Mutating a nanobody against an actinomycete DUF4280 protein

The target, a DUF4280 domain-containing protein from Actinomycetes, had this sequence, possibly a single domain: MPGYLLTTATVATCPHGGSASFTASQDRVLADGAPVLVVSDSTTIAGCPFMVGNVASPCTTVRWQAPAVRVTAGDPVLLDTSVGLCLSAASAPQGTLQISTNQSKVEGT

The starting nanobody was: QVQLQESGGGLVQAGGSLRLSCAASGRTSSIDAMGWFRQAPGKEREFVAAVFWIGGTTYYADSVKGRFTISRDNAKNTVFLQMNSLKPEDTAVYYCAGARLGPNLTDESSYDYWGKGTQVTVSS

Predicted starting complex, target first:
């Protein structure tokens, strides 16, 4: 399924309000002027207030699924159709990353 | 824009079992988690269980842990609550809830969509 490439300029949050930070492993392949992200790139979450009852369980990292099949930048690129699992410190999935801003010029599969 | 429909409630003797279902329809891609809440007469609505749609992590209220099991069938957009070893204090209207979660999984304000509820009555 086609989607628009994610970049270091992408703005995303976990479902609980934590903010995603992206680290690109390369800076040569750009979309709309910003380095594209690949499935192996680190995505961390800061400021997540998620609780289960009285116990804090903040999202801290993202595990990516469903990257591009055909488009790579060393590794498969991430698309706005990719699934980012937001993980607690115990690596428990607690929802999916929500993209609020992304470039709409470069599409891939 | 999401509709939730509970089913499976009824009358059961203490020690018995029931299985509740909640079917989601409409714009279900906006749901990150589904859960069950319950409200006994004269009491506040309380959290029972939840499951994340992707990844499948589950959480339970202490009062039902070990007796209730929440599960999902993503192909049918349906969540289930298997309730075993039922007690009279489990008597309540059970509500299915869904949506993008807020900052607290057990807080009903974190859920955007609600079913109409299904009655579960456990006789002694």
């Amino acid at each position: 399924m086609p989607g628009y490439l994610l970049t270091t300029a992408t703005v995303a949050t976990c479902p609980h309000g934590g903010s995603a930070s992206f680290t690109a492993s390369q800076d040569r392949v750009l979309a709309d002027g910003a380095p594209v992200l690949v499935v192996s790139d680190s995505t961390t979450i800061a400021g997540c207030p998620f609780m289960v009852g009285n116990v804090a369980s903040p999202c801290t990292t993202v595990r990516w699924q469903a990257p591009a099949v055909r488009v790579t930048a060393g590794d498969p690129v991430l698309l706005d159709t990719s699934v980012g699992l937001c993980l607690s410190a115990a690596s428990a999935p607690q929802g999916t990353l929500q993209i609020s801003t992304n470039q709409s010029k470069v599409e891939g599969t | 824009q999401v509709q939730l429909q509970e089913s499976g409630g009824g009358l059961v003797q203490a020690g018995g079992s029931l299985r509740l279902s909640c079917a989601a329809s409409g714009r279900t891609s906006s749901i990150d988690a589904m859960g069950w809440f319950r409200q006994a007469p004269g009491k506040e609505r309380e959290f029972v269980a939840a499951v994340f749609w992707i990844g499948g992590t589950t959480y339970y209220a202490d009062s039902v842990k070990g007796r209730f099991t929440i599960s999902r069938d993503n192909a049918k957009n349906t969540v289930f609550l298997q309730m075993n070893s039922l007690k009279p204090e489990d008597t309540a209207v059970y509500y299915c809830a869904g949506a993008r979660l807020g900052p607290n999984l057990t807080d009903e304000s974190s859920y955007d969509y609600w079913g109409k509820g299904t009655q579960v009555t456990v006789s002694s």

Residues are numbered sequentially along each chain, not by an antibody scheme. The structures and binding effects described are all model predictions, and experiments might show otherwise.

The site combined loops and strands. The nanobody's CDR3 ran along the target loop from Phe50 to Gly53, and CDR1 met target Pro15. CDR2 lay over target Leu85 and Pro93 to Thr96, also reaching Phe50 and Val52. Every mutation below was made in the nanobody.

1. The mutation p.Pro103Ile replaced a CDR3 proline whose backbone was hydrogen-bonded to that of target Met51. Through this change, predicted affinity fell, and the starting design was kept. No reliable binding arrangement emerged. Proline restricts backbone rotation, so removing it from the loop as it then stood may have cost useful rigidity.

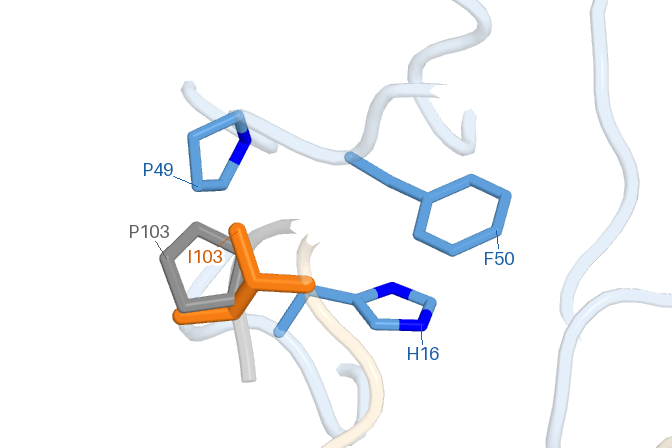
The mutation p.Pro103Ile near target His16, Pro49 and Phe50, with the old side chain gray, the new one orange and target residues blue. These views use one predicted model apiece and draw its polar contacts as dashes; the description keeps to bonds found in a majority of the models.

2. This variant combined p.Gly55Arg in CDR2 with p.Arg100Lys in CDR3. Gly55 had grazed target Pro93, and Arg100 had grazed target Pro15 and Gln98. Incorporating the pair reduced predicted affinity, and it was dropped. The complex could not be modelled with confidence, and the slight original contacts did not explain why.

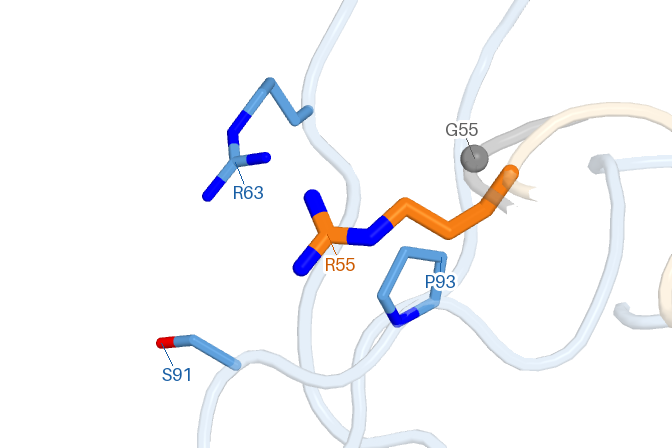
The mutation p.Gly55Arg with target Arg63, Ser91 and Pro93.

3. The mutation p.Asp32Glu lengthened a CDR1 side chain that rested against target Pro15. Carrying it, the modelled complex appeared far more stable, and this became the best design so far. Glu32 kept the Pro15 contact and added hydrogen bonds to the backbone and side chain of target Thr96 and to target Gln98. Since the charge was unchanged, the extra methylene probably mattered by bringing the carboxylate within reach of these donors. Elsewhere, nanobody Asn104 settled against target Gly53, while nanobody Tyr59 lost its bond to target Gln94.

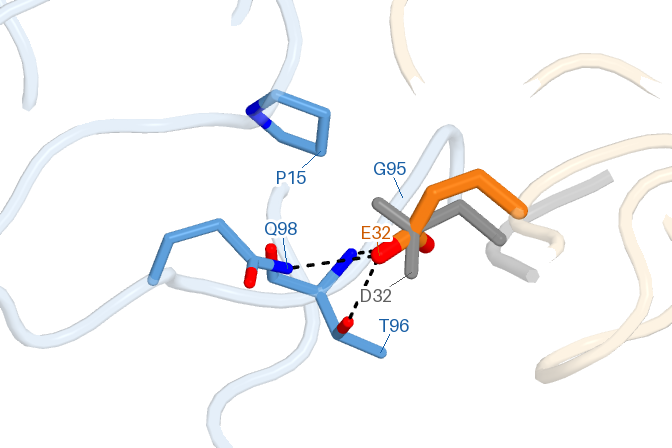
The mutation p.Asp32Glu with target Pro15, Gly95, Thr96 and Gln98.

4. The mutations p.Gly102Pro and p.Thr106Phe both fell in CDR3. Gly102 had brushed target Pro15, His16 and Phe50, while Thr106 lay against target Val52 and Gly53 and hydrogen-bonded to the latter's backbone. Together they likely left predicted complex formation about unchanged, and neither was retained. Pro102 gained contact with His16, and Phe106 kept both neighbors but lost the hydrogen bond. Gain and loss may have cancelled.

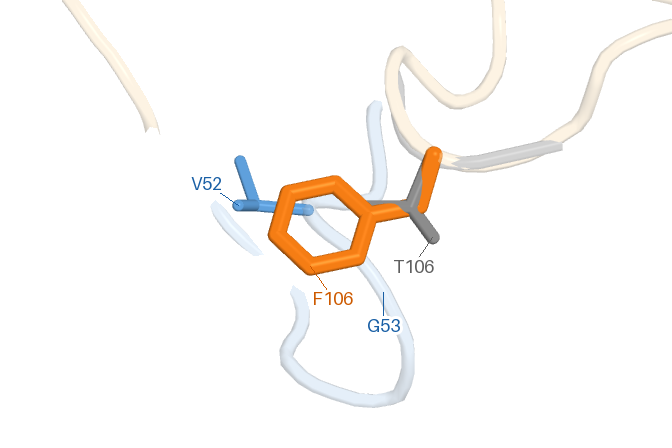
The mutation p.Thr106Phe with target Val52 and Gly53.

5. Next, p.Gly55Tyr and p.Gly102Pro replaced the glycine near target Pro93 and the one near target Pro15, His16 and Phe50. Against the best design so far, predicted binding was far weaker, and the pair was discarded. No dependable complex was obtained. Pro102 had been tolerated in variant 4, so suspicion fell on the bulky Tyr55 in these surroundings, though it was not isolated here.

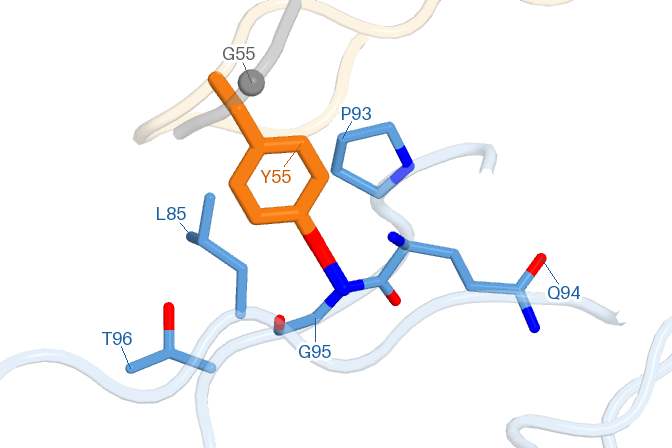
The mutation p.Gly55Tyr with target Leu85 and Pro93 to Thr96.

6. The same glycines, in faint contact with target Pro93 and the region around target His16, underwent p.Gly55Asn and p.Gly102Tyr. Through these mutations, predicted affinity fell steeply, and both were rejected. The nanobody's placement was uncertain. Glycine fits tight spaces and unusual turns, so either replacement could have crowded the interface or reshaped a loop.

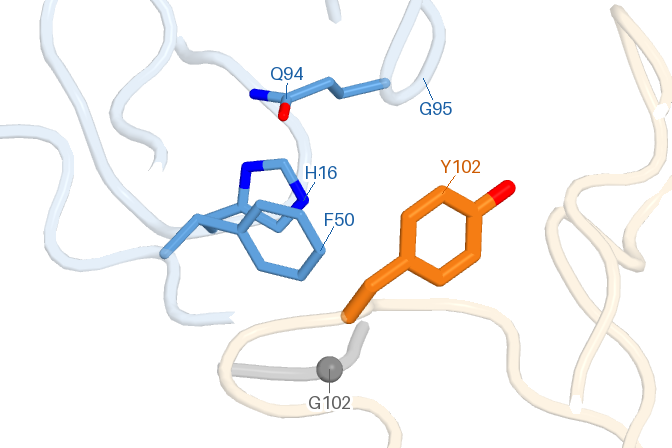
The mutation p.Gly102Tyr with target His16, Phe50, Gln94 and Gly95.

7. This variant joined p.Glu32Asp to p.Pro103Gly. Glu32 had touched target Pro15 and bonded to target Thr96 and Gln98, and Pro103 had paired with the backbone of target Met51. Incorporating both greatly reduced predicted affinity, so neither was kept. No convincing complex formed. The reversion presumably gave up the reach gained in variant 3, and glycine may also have slackened CDR3.

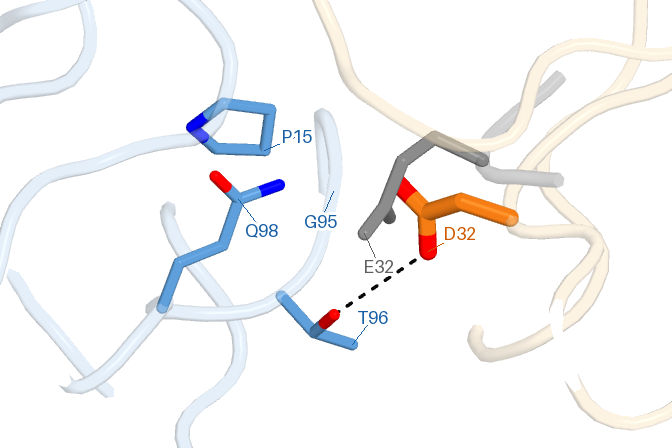
The mutation p.Glu32Asp with target Pro15, Gly95, Thr96 and Gln98.

8. Together, p.Gly102Pro and p.Pro103Ile moved the CDR3 proline back one position. Gly102 had skimmed target Pro15, His16 and Phe50, and Pro103 had made the backbone bond to target Met51. Carrying both, the modelled complex appeared more stable and became the best design so far. Both new residues lay against His16, Pro102 also hydrogen-bonded to it through its backbone, and Ile103 preserved the Met51 bond. Neither mutation had featured in an improvement before. Proline at 102 may have supplied the rigidity lost at 103, letting isoleucine add nonpolar contact, although Glu32 also distinguished this design from variant 1.

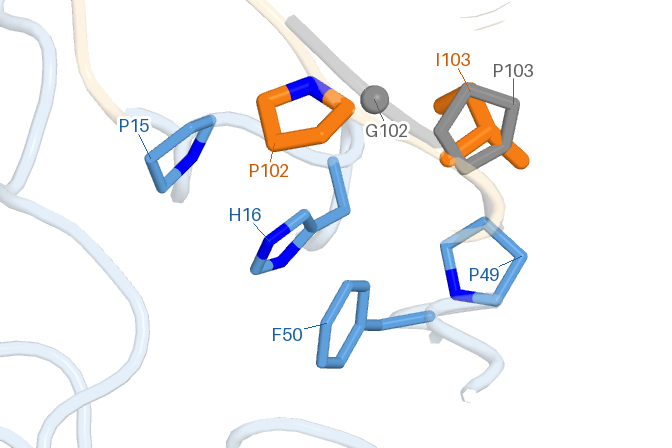
The mutations p.Gly102Pro and p.Pro103Ile with target Pro15, His16, Pro49 and Phe50.

9. The mutation p.Ala33Tyr in CDR1 accompanied p.Asn104Lys. Ala33 had no consistent partner, whereas Asn104 touched target Met51 and Gly53 and bonded to the Gly53 backbone. The pair likely left predicted complex formation about the same and was not adopted. Tyr33 hydrogen-bonded to the backbone of target Gln94, but Lys104 kept only Met51, perhaps an even trade. Nanobody Phe52 also shifted from target Phe50 toward target Leu85 and Pro93.

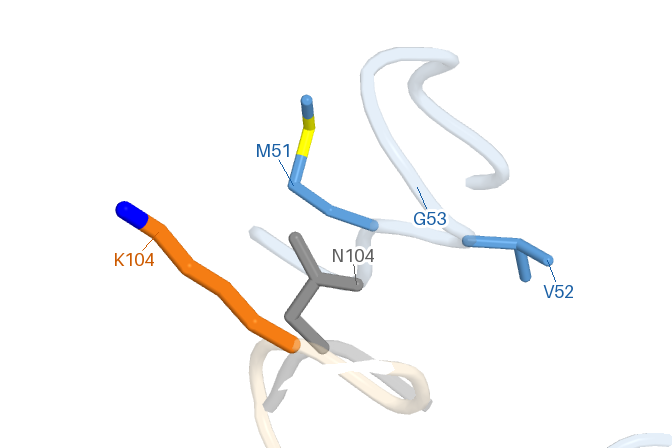
The mutation p.Asn104Lys with target Met51, Val52 and Gly53.

10. The mutations p.Leu101His and p.Ile103Asn made CDR3 more polar. Leu101 had leaned on target Pro15, and Ile103 on target His16 while bonding to the backbone of target Met51. Against the best design so far, predicted binding was weaker, and the variant was set aside. The Pro15 contact and Met51 bond survived, but neither Asn103 nor Pro102 nestled against His16. This suggested that nonpolar cover of the histidine ring was useful.

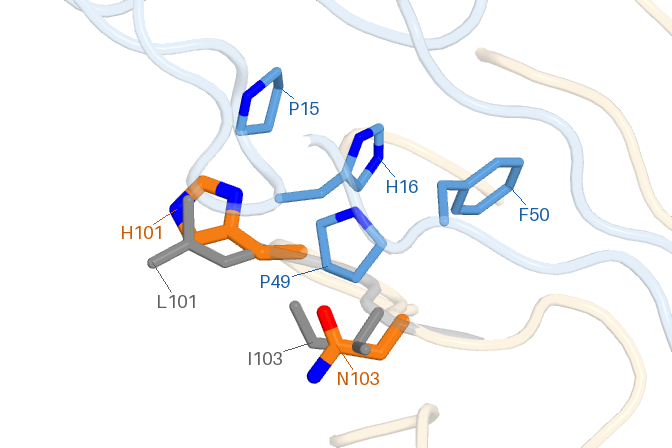
The mutations p.Leu101His and p.Ile103Asn with target Pro15, His16, Pro49 and Phe50.

11. Here p.Gly55Tyr was made alone, at the glycine that grazed target Pro93. Through this mutation, predicted affinity fell sharply, and glycine stayed. No trustworthy binding arrangement was found. With the neighboring residues as they were, the interface apparently could not accommodate the ring.

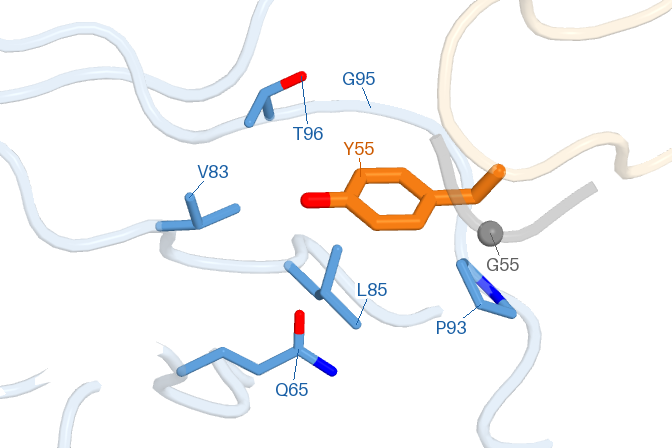
The mutation p.Gly55Tyr with target Gln65, Val83, Leu85, Pro93, Gly95 and Thr96.

12. This variant paired p.Phe52His with p.Pro102Glu. Phe52 had sat against target Phe50, Gln94 and Gly95, and Pro102 had touched and bonded to target His16. Incorporating them greatly reduced predicted affinity, and both were dropped. The complex could not be reliably placed. Each mutation put a polar group where a nonpolar ring had fitted, and either could have been responsible.

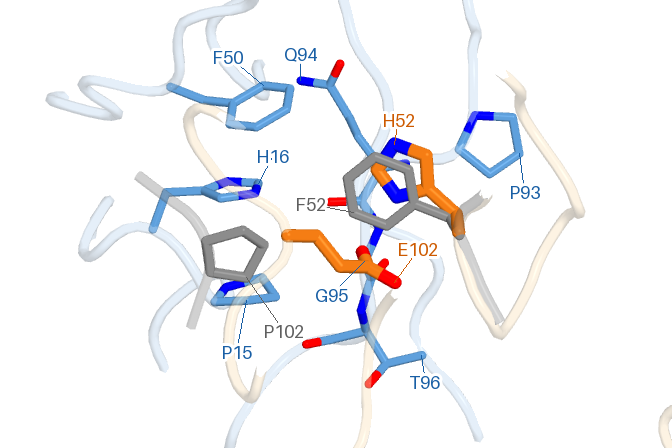
The mutations p.Phe52His and p.Pro102Glu, laid onto the earlier design's pose, with target Pro15, His16, Phe50 and Pro93 to Thr96.

13. The mutations p.Asn104Ser and p.Leu105Gly shortened adjacent side chains. Asn104 had engaged target Met51 and Gly53, while Leu105 lay on target Phe50 and paired with the Met51 backbone. Carrying both, the modelled complex appeared far less stable, and the variant was rejected. Its geometry was unresolved. Smaller residues probably left this nonpolar loop uncovered, and glycine may have loosened the backbone pairing.

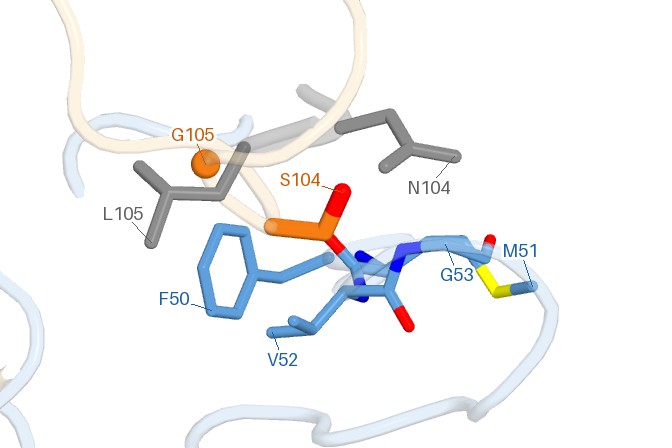
The mutations p.Asn104Ser and p.Leu105Gly, laid onto the earlier design's pose, with target Phe50 to Gly53.

14. The single mutation p.Glu32Thr replaced the glutamate that touched target Pro15, Gly95 and Thr96 and hydrogen-bonded to target Thr96 and Gln98. It likely disfavored predicted complex formation by a wide margin, so Glu32 remained. Thr32 made no lasting contact, and nanobody Pro102 lost its close fit to target His16. Like aspartate, threonine seemed too short to reach the hydrogen-bond partners.

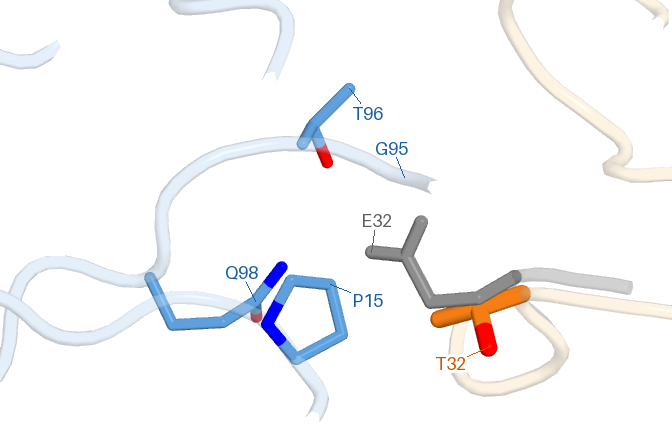
The mutation p.Glu32Thr with target Pro15, Gly95, Thr96 and Gln98.

15. The mutations p.Leu101Pro and p.Leu105Glu replaced the leucine on target Pro15 and the one that met target Phe50 and the Met51 backbone. Against the best design so far, predicted binding was far weaker, and both leucines stayed. No credible complex resulted. Burying a carboxylate against phenylalanine is costly, and a second consecutive proline could also have distorted CDR3.

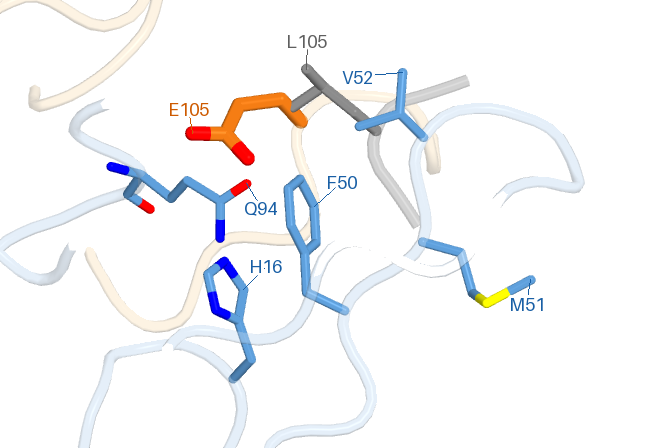
The mutation p.Leu105Glu with target His16, Phe50, Met51, Val52 and Gln94.

16. This variant combined p.Thr57Gly in CDR2 with p.Asn104Asp. Thr57 had hydrogen-bonded to the backbone of target Pro93, and Asn104 had touched target Met51 and Gly53, bonding to the latter. Through these mutations, predicted affinity fell markedly, and neither was kept. Gly57 lost the bond and only brushed Pro93. Asp104 retained the Met51 contact and Gly53 bond but fitted less closely against Gly53. The missing hydroxyl, the new charge or both may have been at fault.

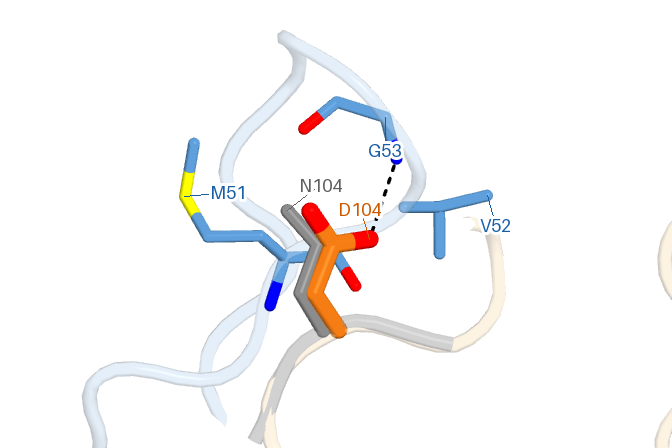
The mutation p.Asn104Asp with target Met51, Val52 and Gly53.

17. The mutations p.Ala33Tyr and p.Gly55Tyr enlarged an alanine with no steady partner and the glycine beside target Pro93. Incorporating both boosted predicted affinity, making this the best design so far. Tyr33 bonded to the backbone of target Gln94, and Tyr55 lay across target Leu85 and Pro93. As in variant 9, nanobody Phe52 left target Phe50 for Leu85 and Pro93, and nanobody Ile54 lost its Leu85 contact. Only Tyr33 separated this design from variant 11, so it probably rearranged CDR2 in a way that let Tyr55 fit.

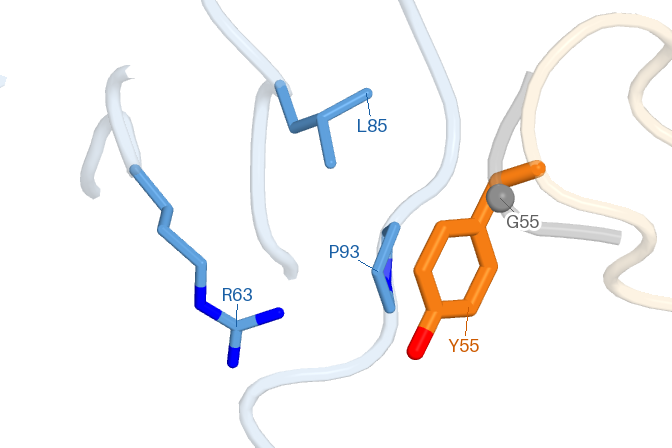
The mutation p.Gly55Tyr with target Arg63, Leu85 and Pro93.

18. The mutations p.Tyr55Glu and p.Leu105Val replaced the ring on target Leu85 and Pro93 and the leucine that met target Phe50 and the Met51 backbone. Carrying them, the modelled complex appeared far less stable, and both were rejected. The same partners were still touched, and Val105 added target Val52, so the contacts alone did not explain the loss. A charge on a nonpolar patch, or thinner cover of Phe50, might have contributed.

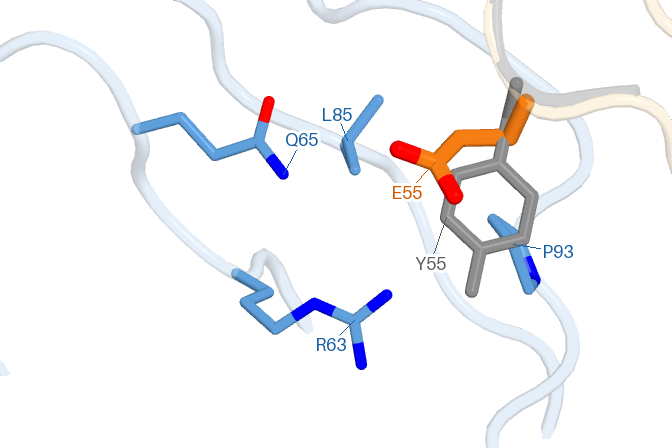
The mutation p.Tyr55Glu with target Arg63, Gln65, Leu85 and Pro93.

19. The mutations p.Leu105Tyr and p.Thr106Ile altered neighbors along the target loop. Leu105 had engaged target Phe50 and Met51, and Thr106 had touched target Val52 and Gly53, with a bond to Gly53. The pair likely disfavored predicted complex formation strongly and was discarded. No reliable complex was obtained. Because phenylalanine at 106 had been tolerated in variant 4, crowding by Tyr105 seemed the likelier cause, though it was not tested alone.

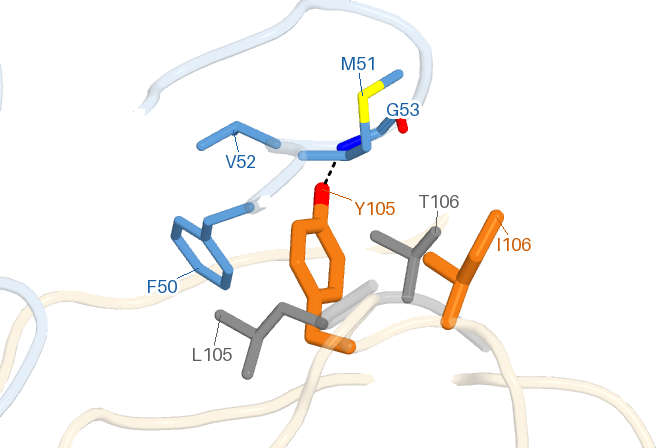
The mutations p.Leu105Tyr and p.Thr106Ile with target Phe50 to Gly53.

Variant 17 was the best overall. It carried p.Asp32Glu, p.Ala33Tyr, p.Gly55Tyr, p.Gly102Pro and p.Pro103Ile, had a confidently modelled interface, and was predicted to bind far better than the starting design.

Its sequence was: QVQLQESGGGLVQAGGSLRLSCAASGRTSSIEYMGWFRQAPGKEREFVAAVFWIYGTTYYADSVKGRFTISRDNAKNTVFLQMNSLKPEDTAVYYCAGARLPINLTDESSYDYWGKGTQVTVSS

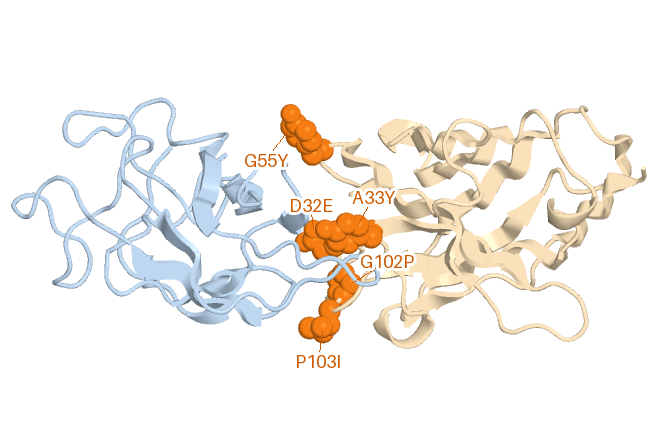
The whole final complex, with the target pale blue, the nanobody pale orange and side chains that differ from the start as orange spheres.

For this target, the predictions favored glutamate at nanobody position 32, long enough to hydrogen-bond to target Thr96 and Gln98. This was the clearest single-residue effect. They favored nonpolar Leu101, Pro102 and Ile103 over target Pro15, His16 and Pro49, with the backbones of nanobody positions 103 and 105 bonded to target Met51. Leu105 on target Phe50 was never replaced without a large predicted loss, although always alongside another mutation. Small polar Asn104 and Thr106 bonded to target Gly53, and each could be exchanged in at least one pairing. Over target Leu85 and Pro93 to Gly95, the predictions favored aromatic Phe52 and Tyr55, supported by backbone-directed hydrogen bonds from Tyr33 and Thr57.

They argued against shorter side chains at nanobody position 32 and, less directly, against acidic residues at 55, 102, 104 or 105 and glycine at 57, 103 or 105. Tyr55 was favored only with Tyr33, and Ile103 only in designs containing Pro102, so each pair was best treated as a unit.